A lysine sits on a helix of the YopX protein domain-containing protein from Helcococcus ovis, a positive charge among the largely hydrophobic side chains of neighbouring helix, strand and loop. This surface is our target site, and the binder is a nanobody of 113 residues.

Target sequence: MNIILCLSKNKGFTFFNQRQSFDRNMIFDMIMHVNNRKLYISNYTKKLFDNLEINLENIFVLDKHNKEQIGEDDFIFIEKKEELIFFENAPKEIVVYNWNREYPTDYYFEFDFSDYLKIKEECIVGNSHEEITKIVYKK

Starting nanobody: EVQLVESGGGVVQPGGSLRLSCVASRITYPLLLMAWYRQTPGNQRDWLATISIVGMKVYADSVKGRFTVSRDNAKNTVYLQMNSLRPEDTALYYCRDEENDYWGQGTLVTVSS

In silico complex, binder last:
């Protein structure tokens, strides 16, 4: 299974245990990246997608009691530390969207990418962010 | 039911270091998400760091850059390396199985001059 997450420039993950930011163009890029594969999101993320009127057949809500349904090629979009529970094995692909801004932060994300190869790094023009950096890591 | 036992606490001078260990036993399921907390008298337990079974880590702002969480899955052990200790780090330190809400009994860390 594969992971998608957003980080601030200072590797911030949340502030007051809430997402630091969102961007419609970043979300659309994520949807296009996943393509026909399944995208799993939390109930917290589902509320955001509902407010943005995003409703696609390949988007599913995470269920901690049904983790086995998540396939090897599927994506999980992570916004909070509690959602890390869904990774029983190291992800095959890691997609990081960097806001390129320092946001107020209470929780900082860290991971050792030494077993991964950076296969893509590109800039995305956001709708509320001048530039978002997308990095794709693969095992 | 899992049993969590913390160790490695003690008395240390400001600026010193300690390494805490949390050994899990009676395990019938993978320990997917483990965390460290601390508590001072009269206060709620404060979350410090989380580590997933695959090595993804999240730190609280108060310990970022000073504390490092790690784990050895073969030994069912989670560690907290605490550097640059300050008197305000004096607390009872707990590990927790986040998925199943099991706690250890804690290990006391005292930082004083």
């Amino acid at each position: 299974m594969n992971i998608i997450l957003c980080l601030s420039k200072n590797k911030g993950f949340t502030f007051f245990n809430q997402r630091q930011s969102f961007d419609r163009n970043m979300i659309f890029d994520m949807i296009m990246h996943v393509n026909n594969r399944k995208l799993y999101i939390s109930n917290y993320t589902k509320k955001l997608f509902d407010n943005l009127e995003i409703n696609l057949e390949n988007i599913f809500v995470l269920d901690k009691h049904n983790k086995e349904q998540i396939g090897e090629d599927d994506f999980i979009f992570i916004e909070k530390k509690e959602e890390l529970i869904f990774f029983e094995n190291a992800p095959k692909e890691i997609v990081v969207y960097n806001w390129n801004r320092e946001y107020p932060t209470d929780y900082y994300f860290e991971f050792d990418f030494s077993d991964y190869l950076k296969i893509k790094e590109e800039c995305i023009v956001g709708n509320s962010h001048e530039e978002i950096t997308k990095i794709v890591y693969k095992k | 039911e899992v049993q969590l036992v913390e160790s490695g606490g003690g008395v240390v001078q400001p600026g010193g270091s300690l390494r805490l260990s949390c050994v899990a036993s009676r395990i019938t399921y993978p320990l997917l998400l483990m965390a460290w907390y601390r508590q001072t008298p009269g206060n709620q337990r404060d979350w410090l760091a989380t580590i997933s079974i695959v090595g993804m880590k999240v730190y609280a702002d108060s310990v970022k850059g000073r504390f490092t969480v790690s784990r050895d899955n073969a030994k069912n052990t989670v560690y907290l390396q605490m550097n640059s200790l300050r008197p305000e780090d004096t607390a009872l330190y707990y590990c927790r199985d986040e998925e199943n809400d099991y706690w250890g009994q804690g290990t006391l860390v005292t930082v004083s001059s």

All structures and binding effects here are inferred by computation, and none is measured. Residues are numbered sequentially along each chain, without an antibody numbering scheme.

At the start, the binder's W47 and V58 rest against that lysine, the target's K81. Binder residues K57, Y59 and D61 pair their backbones with a target strand at E110, Y108 and D106, while binder M56 lies among hydrophobic side chains. Each round makes one mutation in the best design so far, called the reference.

The binder's T50, in CDR2, only grazes target K81. What does T50D do to binding? Predicted binding strength increases. The aspartate lies against K81 and forms a salt bridge with it, so pairing the charges is the likely benefit. Binder P30 and L32 also pick up contacts with target E88 and K67, respectively. T50D joins the reference.

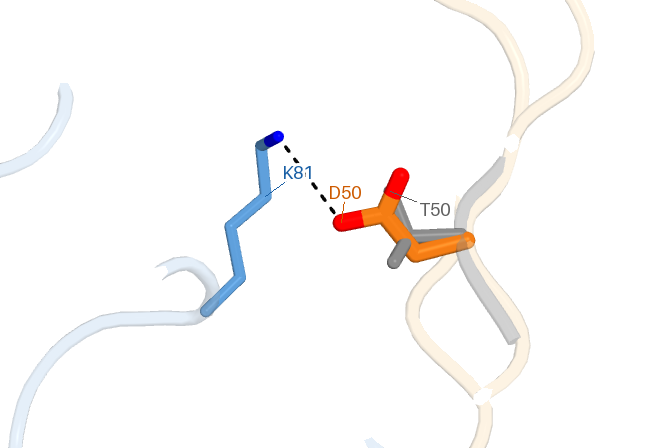
T50D beside target K81, with the old side chain in gray, the new one in orange and the target in blue. Only one of the repeated predictions is pictured each time, with dashes for its possible hydrogen bonds; some don't hold up in repeat predictions, and the text doesn't count them.

In CDR3, binder E99 makes a salt bridge with target K67 and touches I85. How would you rate E99D? Most likely neutral, by the prediction. The shorter acid keeps both contacts and adds a salt bridge and a backbone hydrogen bond to the target's K64. The additions bring no evident gain, and the reference keeps E99.

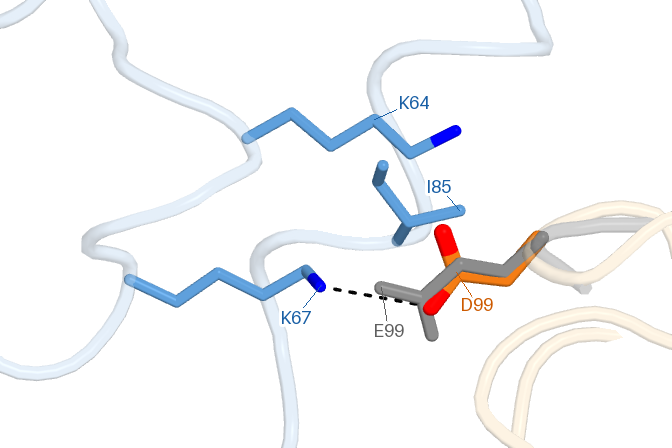
E99D with target K64, K67 and I85.

Binder V54, in CDR2, leans on the target loop at F87, N89 and A90. Does the V54L variant hold on as well as the reference? No, it is predicted to hold on far less well. Leucine touches the same three residues, while binder L32 loses target K67. The contacts hardly explain so large a drop, though the loop may leave little room for a longer side chain.

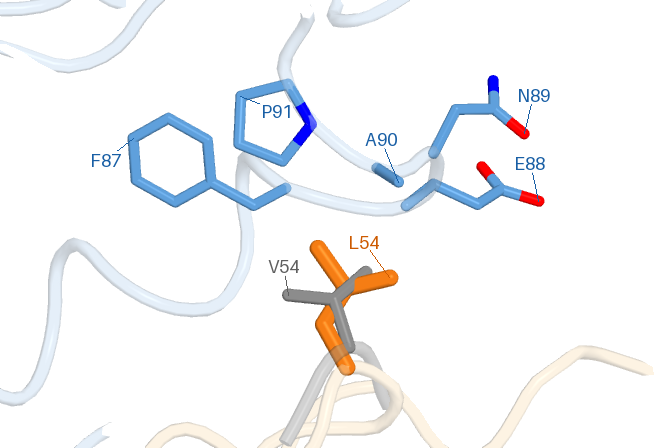
V54L with target F87, E88, N89, A90 and P91.

Binder Y59, also in CDR2, pairs its backbone with target Y108 and rests against E110. After Y59E, does binding go down? Yes, predicted binding falls sharply. The variant has no reliably modelled position on the target, so its contacts cannot be read. Plausibly, it suffers from losing the ring and bringing a negative charge near E110.

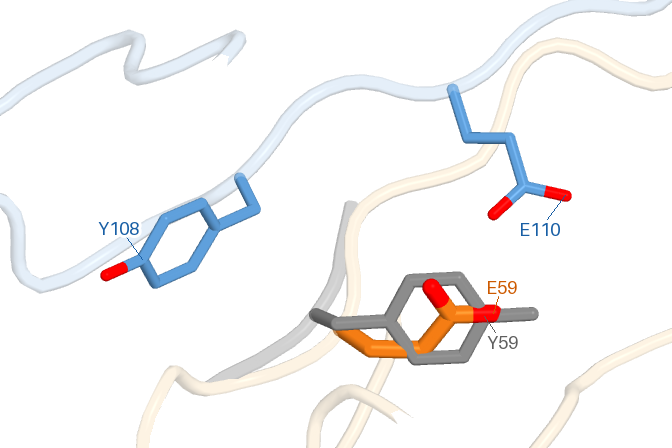
Y59E laid onto the reference's pose, with target Y108 and E110.

Binder D50 now has its salt bridge to target K81. Does D50W outperform the reference? No, it is predicted to underperform by a wide margin. Tryptophan touches target K81 and E82 but cannot form the bridge, and binder P30, L32 and L33 each lose a contact. Lost charge and added bulk probably both matter, and D50 stays.

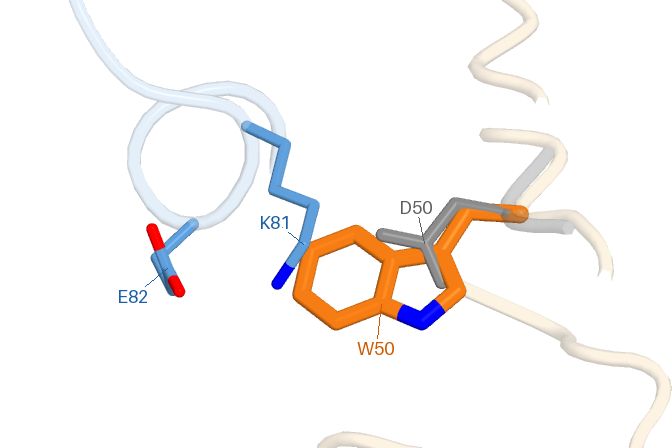
D50W with target K81 and E82.

In CDR2, binder K57 lies against target E110, their backbones joined by a hydrogen bond. What is the impact of K57S? Computed binding strength decreases greatly, and no dependable bound arrangement emerges. Serine can make the same backbone bond in principle, which suggests that lysine's side chain matters, through its length or its charge.

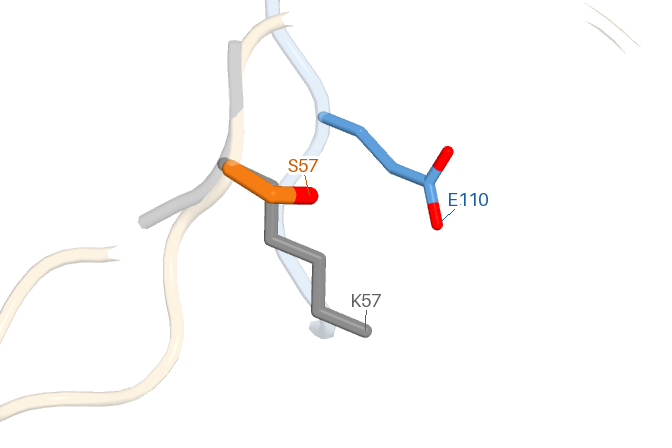
K57S superimposed on the reference's pose, with target E110.

Next door, binder V58 touches target K81 and Y107. Is V58L beneficial, harmful or neutral? Beneficial, according to the prediction. Leucine keeps both partners and also reaches target F13, L84 and F109, apparently filling a hydrophobic hollow that valine is too short for.

The surroundings adjust too. Binder Y59 gains a hydrogen bond to target E110, and binder M56 trades target P91 for F87. Binder W47 leaves target K81, and binder D61 loses its backbone bond to target D106. V58L is carried forward alongside T50D.

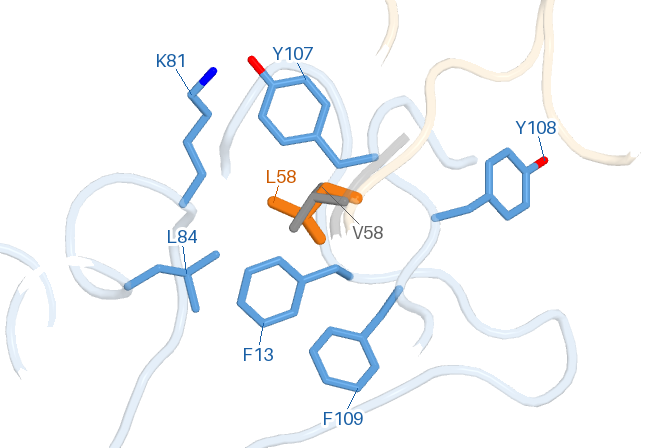
V58L with target F13, K81, L84, Y107, Y108 and F109.

Binder Y59 now both touches and hydrogen bonds to target E110, while still pairing with Y108. Does the Y59F variant grip the target as well as before? Yes, it is expected to grip about as well. The bond to E110 goes with the hydroxyl, but the packing and backbone pairing remain, and binder L33 gains target K81. The hydroxyl seems dispensable. With no improvement, the reference keeps tyrosine.

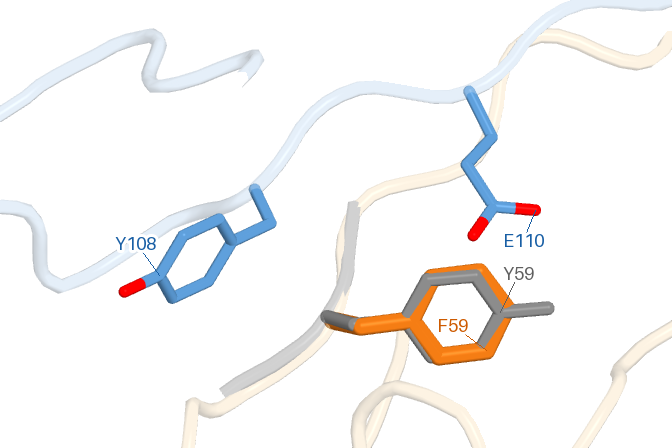
Y59F with target Y108 and E110.

In CDR1, binder L32 sits against target K67, I85 and E88. Does binding drop after L32F? No, it stays roughly level in the prediction. Phenylalanine keeps those partners and adds target F87, while target E88 gains binder V54 and loses binder P30. There appears to be room for a ring but no reward for it, so L32 remains.

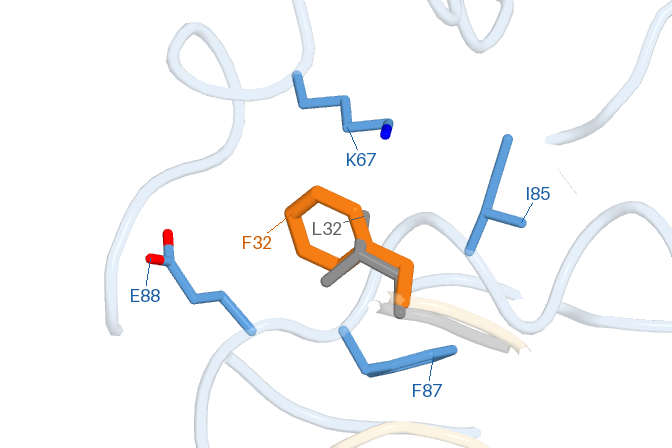
L32F with target K67, I85, F87 and E88.

This round returns to binder K57, with its packing and backbone bond to target E110. Does K57M beat the reference? No, its predicted binding is far worse, with no trustworthy placement on the target. Methionine is nearly as long as lysine but, like serine, uncharged. Together the two results point to the positive charge near E110, although no salt bridge is modelled there.

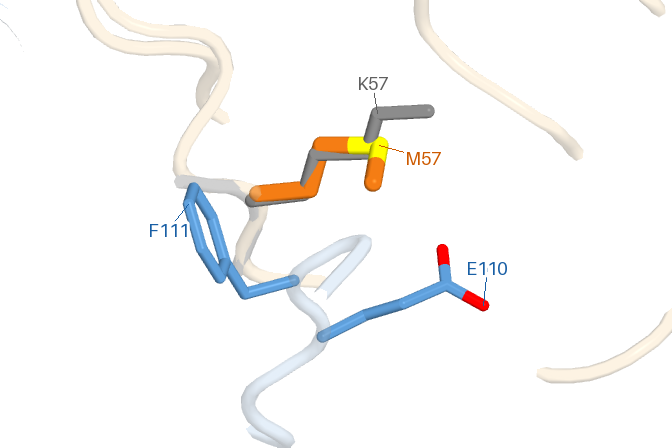
K57M laid onto the reference's pose, with target E110.

Binder S52, in CDR2, only brushes target L84. How does S52T affect binding? Predicted strength is essentially unaffected. Threonine, with its extra methyl group, settles against L84, but binder L33 loses that same residue and binder L32 loses target K67. The gain and losses may cancel, and the reference keeps serine.

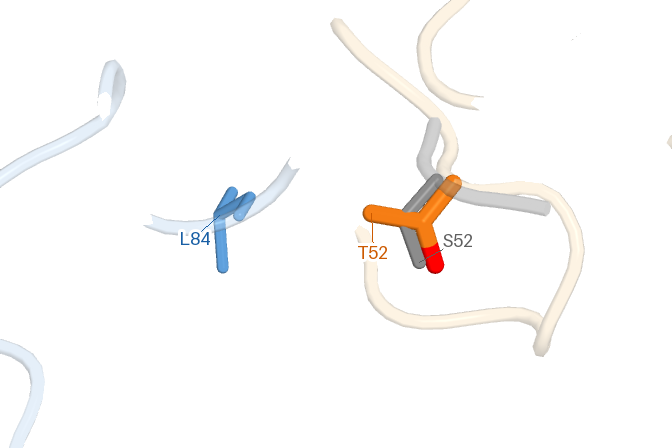
S52T with target L84.

Consider binder Y59 again, paired with target Y108 and in contact with E110. How would you judge Y59D? Very harmful, the prediction says, and the complex cannot be modelled with confidence. Since phenylalanine is tolerated and both acids fare badly, the position probably needs a ring, rejects a negative charge near E110, or both.

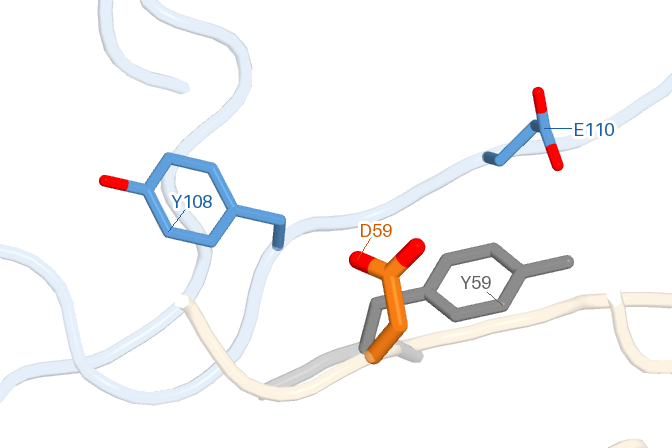
Y59D superimposed on the reference's pose, with target Y108 and E110.

Binder E99 still bridges to target K67 and touches I85. Does the E99G variant hold on as firmly as the reference? No, it is predicted to hold on less well. Glycine makes no lasting contact with the target, and binder L32 also loses K67. Because aspartate serves about as well as glutamate, an acid within reach of K67 is probably what counts. E99 stays.

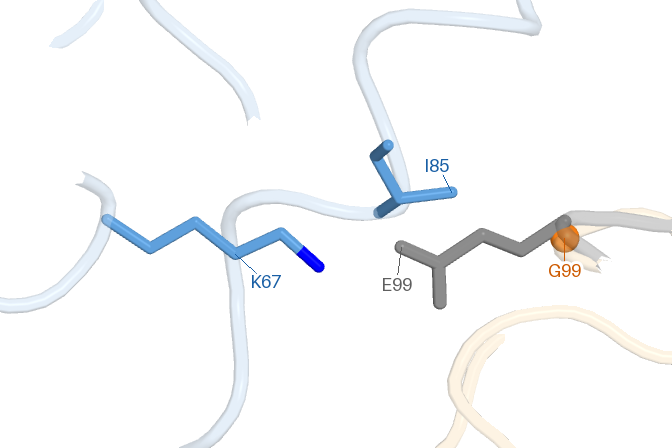
E99G with target K67 and I85.

In CDR2, binder I53 rests on target E88. Does binding go down with I53R? No, predicted binding goes up instead. Arginine still touches E88, and binder V54 gains target P91. A positive side chain plausibly suits this acidic neighbour better than a hydrophobic one, but no salt bridge appears, so the explanation is tentative. I53R enters the reference.

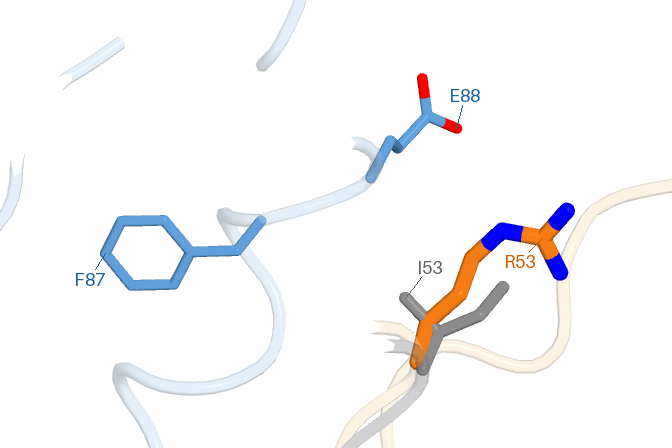
I53R with target F87 and E88.

Binder L58 is surrounded by target F13, K81, L84, Y107 and F109. Does L58Y outperform the reference? No, it is predicted to fall far short, and no convincing bound position is found. A hollow that favors leucine over valine may still be too tight for tyrosine's ring, or too hydrophobic for its hydroxyl.

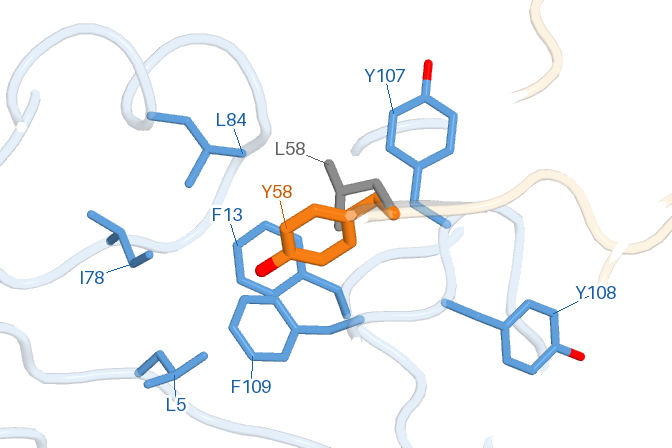
L58Y laid onto the reference's pose, with target L5, F13, I78, L84, Y107, Y108 and F109.

The best design overall carries T50D, I53R and V58L. It is predicted to bind far better than the starting nanobody, and its interface is modelled with confidence.

Final nanobody: EVQLVESGGGVVQPGGSLRLSCVASRITYPLLLMAWYRQTPGNQRDWLADISRVGMKLYADSVKGRFTVSRDNAKNTVYLQMNSLRPEDTALYYCRDEENDYWGQGTLVTVSS

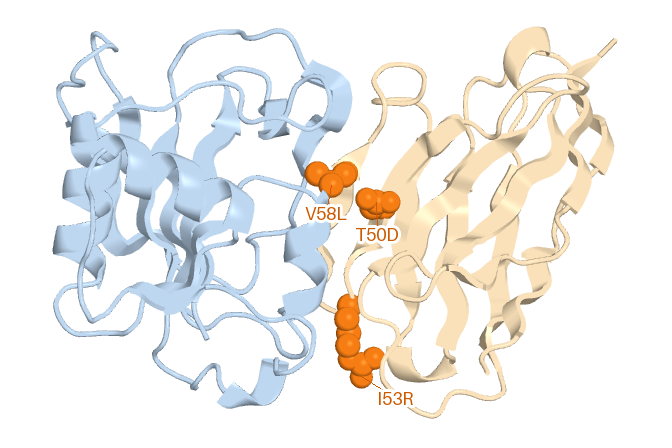
The final complex, with the target in pale blue, the binder in pale orange and the side chains changed by T50D, I53R and V58L as orange spheres.

For this target, the predictions favor a binder whose CDR2 pairs with the exposed strand and fills the hydrophobic surface beside it. Binder positions 57 and 59 supply the backbone pairing, and their side chains matter too: lysine is favored at 57, and an aromatic ring, tyrosine or phenylalanine, at 59. Between them, leucine is the best fit tried at 58. Binder M56 touches five hydrophobic target residues, though no round tests it, and the compact V54 suits the nearby loop.

Around this core, the predictions favor complementary charges. Target K81 takes an aspartate at binder position 50, and in the final model it also forms a salt bridge with binder E98. Target K67 takes either acid at binder position 99, and arginine is preferred to isoleucine at binder position 53, beside target E88.

The changes to avoid, on these predictions, are extra bulk at binder position 54, tryptophan at 50, tyrosine at 58, an acid at 59, and removal of the charged side chain at 57 or 99. Added contacts alone, as with E99D, L32F and S52T, are no guarantee of stronger predicted binding.